# Side chains at the interface: a minibinder against a DUF1805 protein

The starting design was a 77-residue minibinder that lay with its first and third helices against a DUF1805-containing protein.

The target sequence, which may be a single domain of that protein: MIEKKINFKNGVVTGYEIELPKTKLILARADKGFVMCGFLNILAADKFGEAACVVKGVSTIEDLLSGKIVEVSKSAEDLGVKTEMTGMAALEKFM

The starting binder: MEPFFNLSDEEEEEIYSEILFLIIQMLLRGDRKGDVEEVERGLEEVDELMKRIENPEELKEVLKSIFKFLVVKKFNS

The predicted pose of the binder on its target:
Amino acid sequence: MIEKKINFKNGVVTGYEIELPKTKLILARADKGFVMCGFLNILAADKFGEAACVVKGVSTIEDLLSGKIVEVSKSAEDLGVKTEMTGMAALEKFM
Amino acid sequence: MEPFFNLSDEEEEEIYSEILFLIIQMLLRGDRKGDVEEVERGLEEVDELMKRIENPEELKEVLKSIFKFLVVKKFNS
């Protein structure tokens, strides 16, 4: 399991890479929410009231930050996150 | 005790996704607080849901990885 702390202009983001037998889970969080890879289900985020959003086609934490958001939970939308934003832009909203 | 399998493949996938999301929430809360006990307190709920799916081994590996990570971090803090 890899943890990486990343300094943003308005706070610190923590990224995780979790190696599984058949896949790798990739996510990055700030204080109020997180960006996740497409292996994680946005409907579950909505069920649990989490501010989350999805970037697809990622292999690293860096890919998550530069990639485009394709799905947004209701709580993330309330924080100003929209599809077509980058993962980095969403994490700035989740500070 | 033998697991009880009453679910379609689609229903099992939904439960799998919910368990995985709960495990990730445990990571995010445990890491923020640095408190392994909060992760342990949530395990009963996750464990009950795992009994409802046929093949929970991958989810158990995720959970084990998260516990090892949080324990190591606590001892290094």

Helix 1 made most of the contacts, laying Leu20, Phe21, Leu22, Ile24, Leu27 and Leu28 along a largely nonpolar surface of strands, loops and a short helical stretch. Helix 3 reached from the target's Leu20 loop to its amino terminus. All the structures and outcomes here were computed, with each change judged by how a prediction model rated the interface, and nothing was measured.

Each candidate was built on the best design so far, the incumbent, and compared with it. Swaps always refer to binder residues.

## L28Y

Let us begin with L28Y, which made predicted binding far weaker. The binder's Leu28, on helix 1, had rested against the target's Leu27, Arg29 and Phe34, with a backbone hydrogen bond to that arginine. The tyrosine candidate could not be placed reliably, so we can only infer that a rigid ring with a hydroxyl was too much for the space.

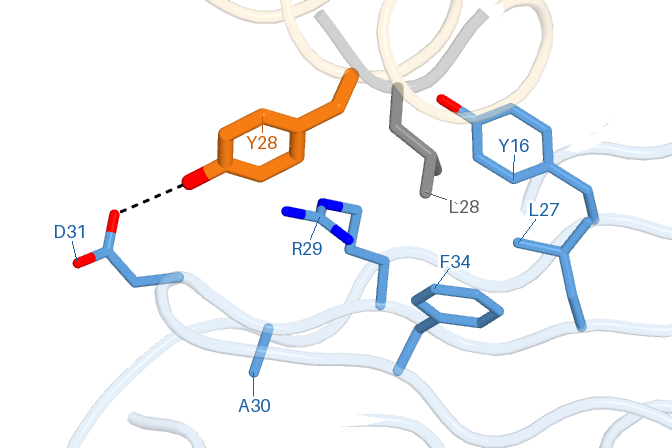
L28Y beside the target's Tyr16, Leu27, Arg29 and Phe34, with the old side chain in gray, the new one in orange and target residues in blue. Dashes in these pictures mark polar contacts in a single prediction; the description keeps to bonds found in a majority of the models.

## E58F and K73Y

With E58F and K73Y together on helix 3, the candidate ranked far worse. Glu58 had leaned on the target's Leu20, while Lys73 had formed a salt bridge with the target's Glu3. Two charged side chains became aromatic at once, and the resulting pose was too uncertain to tell us which mattered.

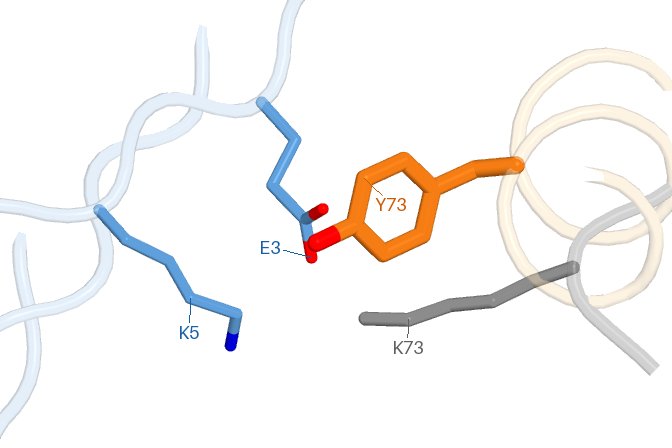
K73Y near the target's Glu3 and Lys5, overlaid on the incumbent's pose.

## S17F and L27K

Pairing S17F with L27K on helix 1 was predicted to weaken binding greatly. Ser17 had only grazed the target's Asn41 and Ala44, and the binder's Leu27 had nestled against the target's Met1 and Tyr16. No dependable arrangement emerged. Added bulk at the first site or a charge on the nonpolar patch at the second could have been responsible.

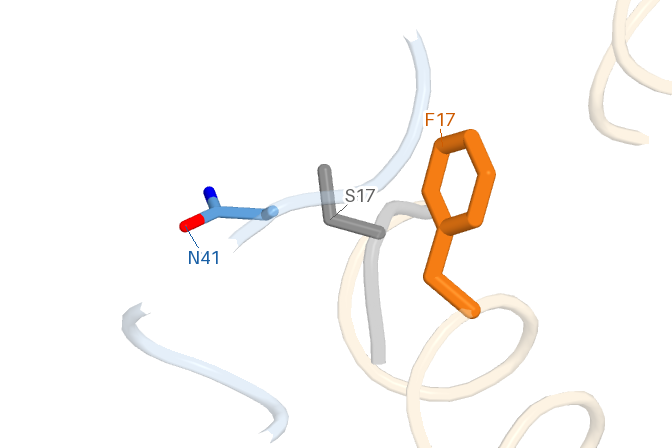
S17F next to the target's Asn41, overlaid on the incumbent's pose.

## D31Y

The modelled interaction got much weaker with D31Y. The binder's Asp31, on helix 1, had sat near the like charge of the target's Glu3, but it also hydrogen-bonded to the target's Tyr16 and paired with its Arg29. Tyrosine left the binder's position in doubt. Presumably those polar contacts were worth more than any relief from repulsion.

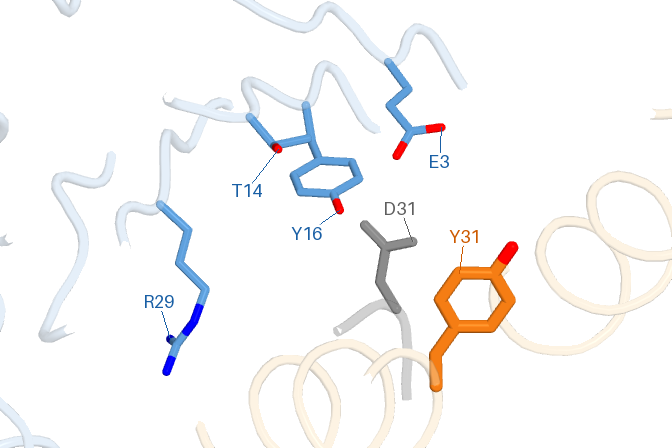
D31Y among the target's Glu3, Thr14, Tyr16 and Arg29.

## I24M

I24M, a modest change in the middle of helix 1, ranked far worse. Ile24 had touched the target's Leu40, and the methionine version found no convincing fit. Both residues are nonpolar, so the branched shape may have mattered, though the contacts do not explain so large a drop.

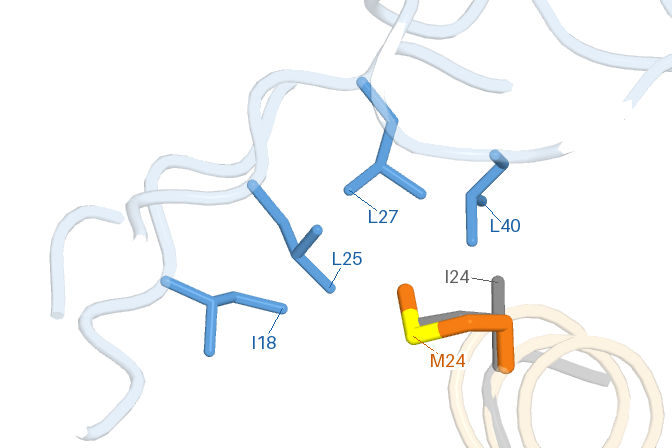
I24M with the target's Ile18, Leu25, Leu27 and Leu40.

## E18V and E58Q

Predicted binding was far weaker for the combination of E18V and E58Q. On helix 1, Glu18 had lain along the target's Lys47 and formed a salt bridge with it, which valine cannot do. On helix 3, glutamine kept the size of Glu58 but removed its charge. The model could not settle on a pose, and neither swap can be blamed alone.

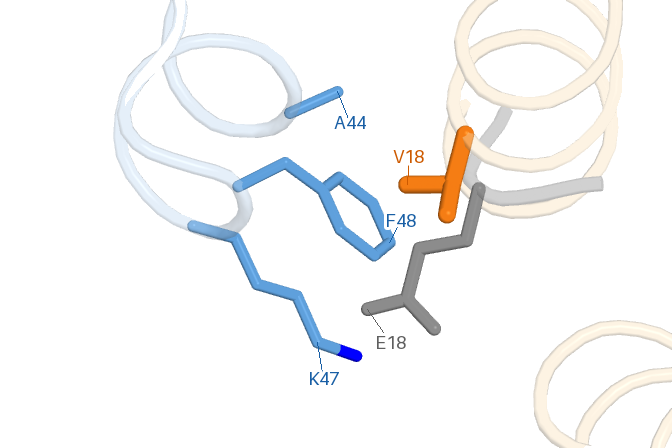
E18V facing the target's Ala44, Lys47 and Phe48.

## E58K

On its own, E58K made the modelled interaction much weaker and left the docking uncertain. Glu58 had only been resting on the target's Leu20, so its contacts offer little explanation. One possibility is that a positive charge was unwelcome near Lys22 in the same target loop.

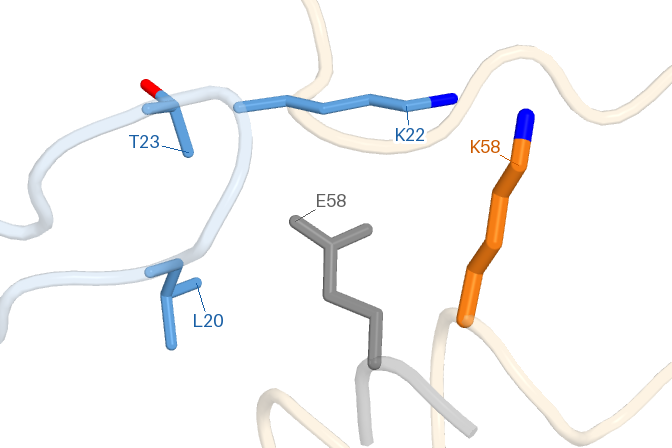
E58K by the target's Leu20, Lys22 and Thr23, overlaid on the incumbent's pose.

## Q25F

The Q25F candidate ranked far below the incumbent. Gln25, on helix 1, had lain against the target's Glu50 and hydrogen-bonded to it. With phenylalanine there was no trustworthy pose. A ring cannot replace that bond, and it may have covered the carboxylate without offering it a partner.

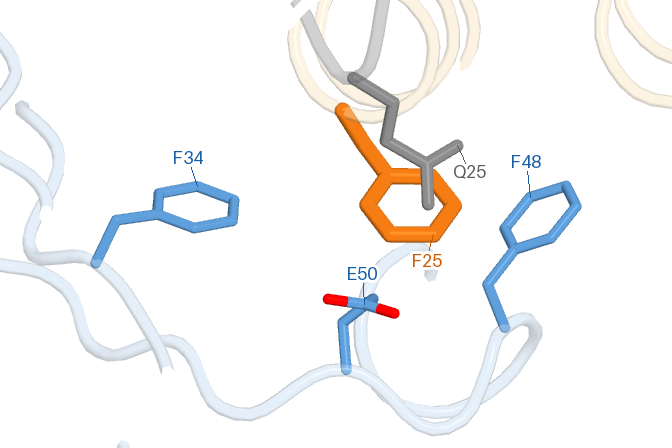
Q25F with the target's Phe34, Phe48 and Glu50.

## L27W

L27W was predicted to weaken binding sharply. The binder's Leu27 had fitted against the target's Met1 and Tyr16, whereas the tryptophan candidate had no clear placement. Together with the earlier lysine candidate, which carried another swap too, this suggested a site suited to a nonpolar side chain of moderate size.

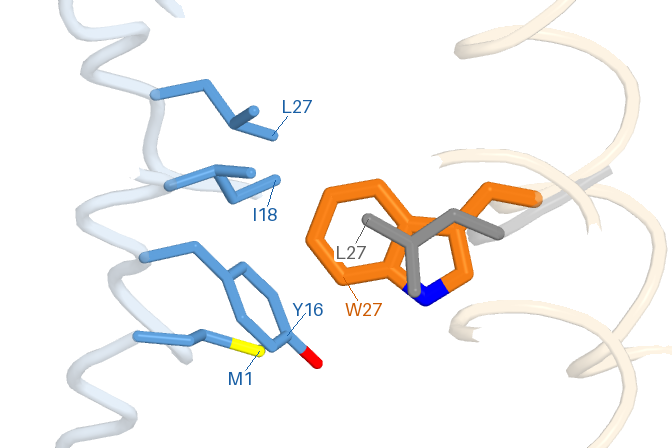
L27W against the target's Met1, Tyr16, Ile18 and Leu27.

## K73M

After K73M, predicted binding was much weaker, with no reliable pose. Lys73 had been attracted to the target's Glu3 while lying close to the like-charged Lys5. Methionine is nearly as long but neutral, so the result pointed to the salt bridge outweighing that repulsion.

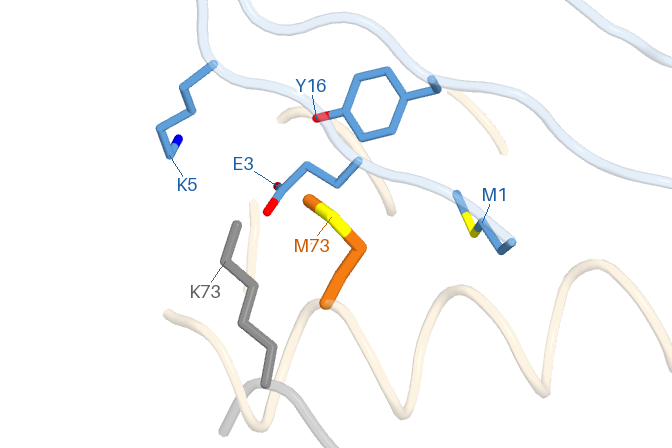
K73M near the target's Met1, Glu3, Lys5 and Tyr16, overlaid on the incumbent's pose.

## F69A

Trimming helix 3 with F69A gave a candidate that ranked far worse. Phe69 had spread its ring across the target's Met1, Glu3 and Tyr16. The alanine version could not be positioned with confidence, probably because a methyl group covers so little of that surface.

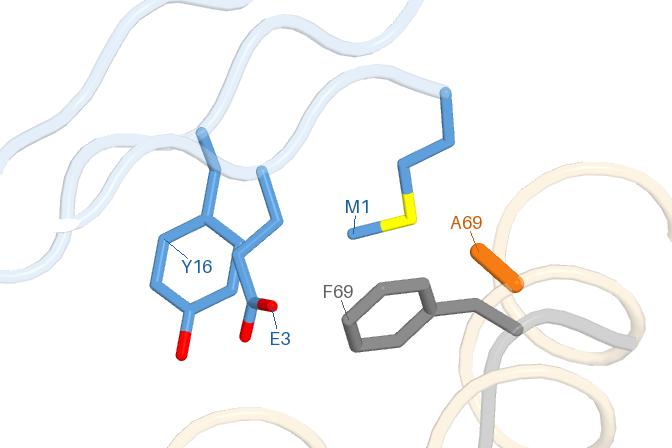
F69A opposite the target's Met1, Glu3 and Tyr16, overlaid on the incumbent's pose.

## K73A

K73A left the modelled interaction far weaker and the pose unresolved. Like methionine and tyrosine before it, alanine could not form the salt bridge to the target's Glu3. Since these side chains differ so much in size, the missing positive charge was the simplest common explanation.

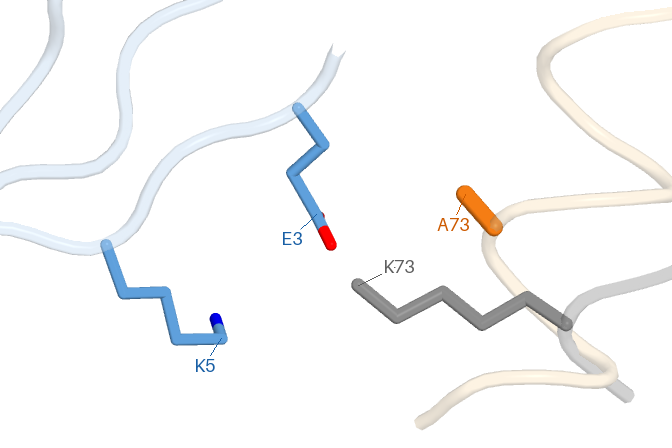
K73A beside the target's Glu3 and Lys5, overlaid on the incumbent's pose.

## F21W

With F21W, predicted binding became far weaker. Phe21, on helix 1, had occupied a pocket lined by the target's Phe34, Met36, Ala44, Ala45, Phe48 and Glu50. Tryptophan produced no credible complex, which suggested that the pocket was closely matched to the smaller ring. The starting design remained the incumbent.

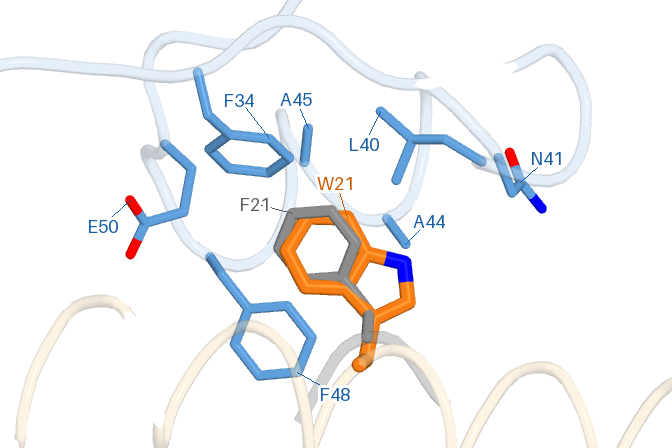
F21W amid the target's Phe34, Leu40, Ala44, Ala45, Phe48 and Glu50.

## L22M

L22M, one position along helix 1, made predicted binding stronger. Leucine and methionine both lay against the target's Phe48, but their neighbours shifted. The binder's Phe21 exchanged the target's Met36 for Leu40, and Ile24 moved from Leu40 onto Phe34 and Met36. The binder's Leu20 also lost touch with Leu40.

A flexible, unbranched side chain may have let the helix settle more comfortably. The swap was carried forward.

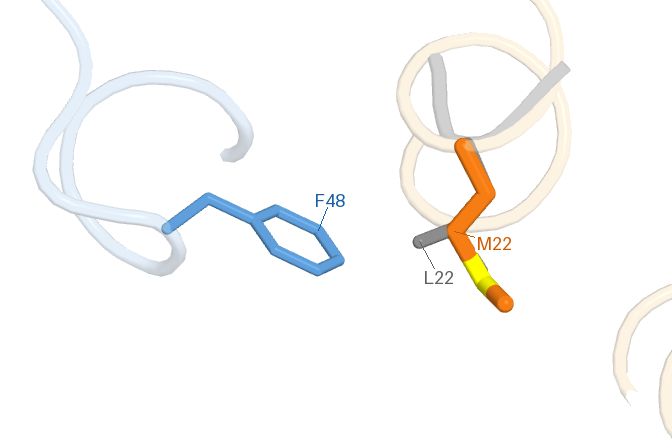
L22M against the target's Phe48.

## R32K and S65K

Added to that new incumbent, R32K and S65K ranked better. Arg32, on helix 1, had formed a salt bridge with the target's Asp31 while sitting near the like charge of the target's Arg29. Lysine kept the bridge, added a hydrogen bond to the aspartate's backbone and no longer crowded the arginine. On helix 3, Ser65 had hardly reached the target's Met1 and Ile18, whereas Lys65 lay on Ile18 and hydrogen-bonded to the backbone of the target's Glu19.

Elsewhere, the binder's Gln25 met the target's Phe48. The binder's Asp31 regained its salt bridge to the target's Arg29, while Leu28 lost its backbone bond to that residue. Less repulsion and longer reach were both plausible reasons, but the credit could not be divided. Both swaps were kept.

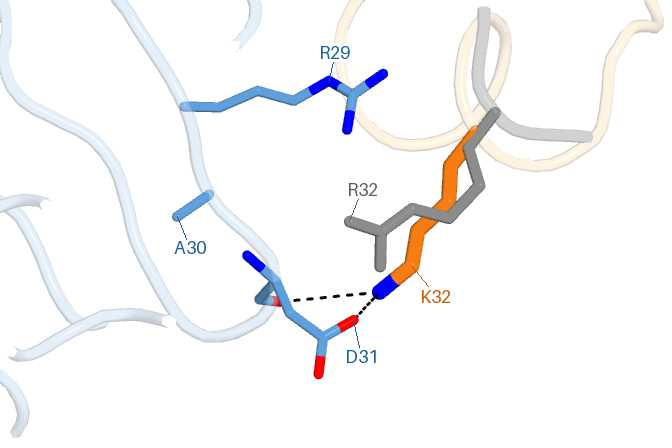
R32K with the target's Arg29, Ala30 and Asp31.

## F21R

F21R was predicted to weaken binding severely. In the incumbent, Phe21 sat among the target's Phe34, Leu40, Ala44, Ala45, Phe48 and Glu50. Arginine might in principle have paired with the glutamate, but no dependable pose appeared. Taken with the tryptophan result, this implied that the pocket favored both the size and the nonpolar character of phenylalanine.

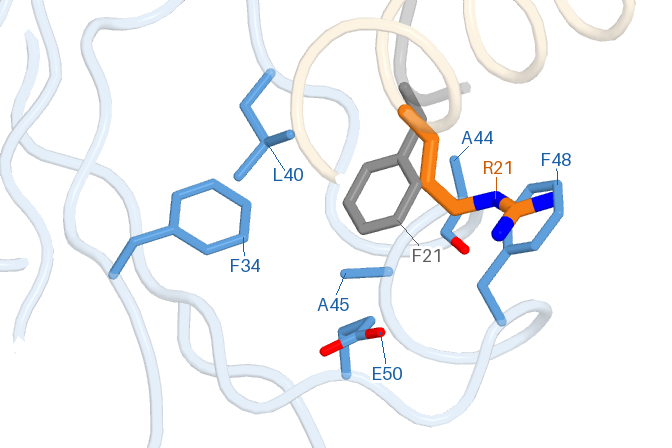
F21R among the target's Phe34, Leu40, Ala44, Ala45, Phe48 and Glu50, overlaid on the incumbent's pose.

## V62L

The modelled interaction got stronger with V62L on helix 3. Val62 had contacted the target's Leu20 and Leu25, and leucine kept both while extending to Ile18, which the binder's Ile66 gave up. Nearby, Glu58 left the target's Leu20 to rest on Lys22 and hydrogen-bond to the backbone of Lys22 and Thr23.

The extra carbon probably filled this nonpolar patch more fully, and the new loop contacts may have helped. This candidate became the incumbent.

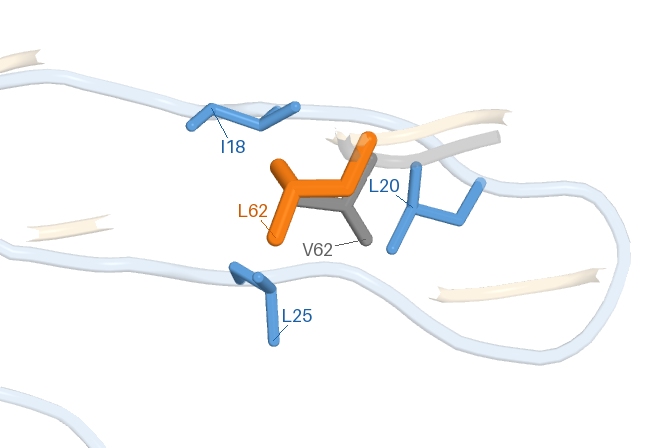
V62L with the target's Ile18, Leu20 and Leu25.

## E58T

E58T ranked worse, though the fall was less drastic than the earlier ones. Glu58 had been lying on the target's Pro21 and Lys22, hydrogen-bonding to the backbone of Lys22 and Thr23 and to the threonine's side chain. Thr58 merely brushed the target's Leu20 and Thr23. The binder's Gln25, Leu28 and Glu61 also lost contact with the target's Phe48, Leu27 and Leu20, respectively.

Threonine was probably too short to hold the loop. Considering the other replacements here, both reach and negative charge seemed useful, and the glutamate stayed.

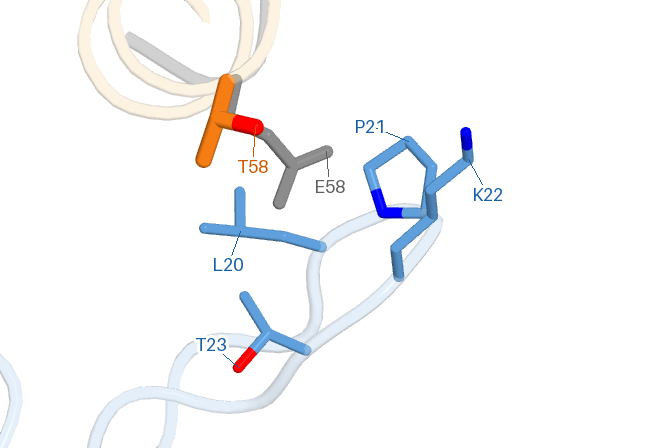
E58T alongside the target's Leu20, Pro21, Lys22 and Thr23.

## What the target wanted from a binder

The best design overall carried L22M, R32K, S65K and V62L. It ranked far better than the start, and its interface was predicted with confidence.

Its sequence: MEPFFNLSDEEEEEIYSEILFMIIQMLLRGDKKGDVEEVERGLEEVDELMKRIENPEELKELLKKIFKFLVVKKFNS

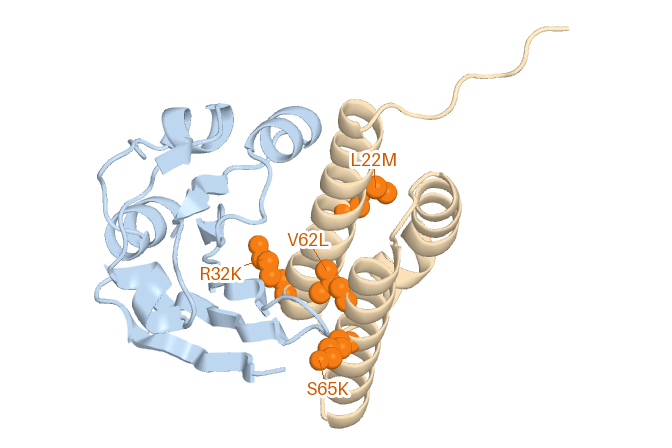
The whole final complex, with the target in pale blue, the binder in pale orange and the side chains that differ from the start as orange spheres.

The predictions favored a closely fitted nonpolar centre. On helix 1, that meant phenylalanine at 21 in the pocket by the target's Phe34 and Phe48, methionine at 22, isoleucine at 24, and leucines at 27 and 28. On helix 3, it meant leucine at 62 on the target's Ile18, Leu20 and Leu25, and a broad ring at 69 over its Met1 and Tyr16.

Around that centre, they favored polar side chains with specific partners: the binder's Gln25 for the target's Glu50, Asp31 for Tyr16 and Arg29, Glu58 for the loop at Lys22 and Thr23, and Lys73 for Glu3. Glu18 and the lysines at 32 and 65 also had partners, but were tested only in paired swaps.

The changes to avoid, by these predictions, were bulkier aromatics at 21, 27 or 28, a charge in the Phe21 pocket, methionine at 24, trimming Phe69, and removing a paired polar group, even one with a like charge nearby. The predicted gains came from conservative swaps or a little more reach, with the existing polar partnerships preserved.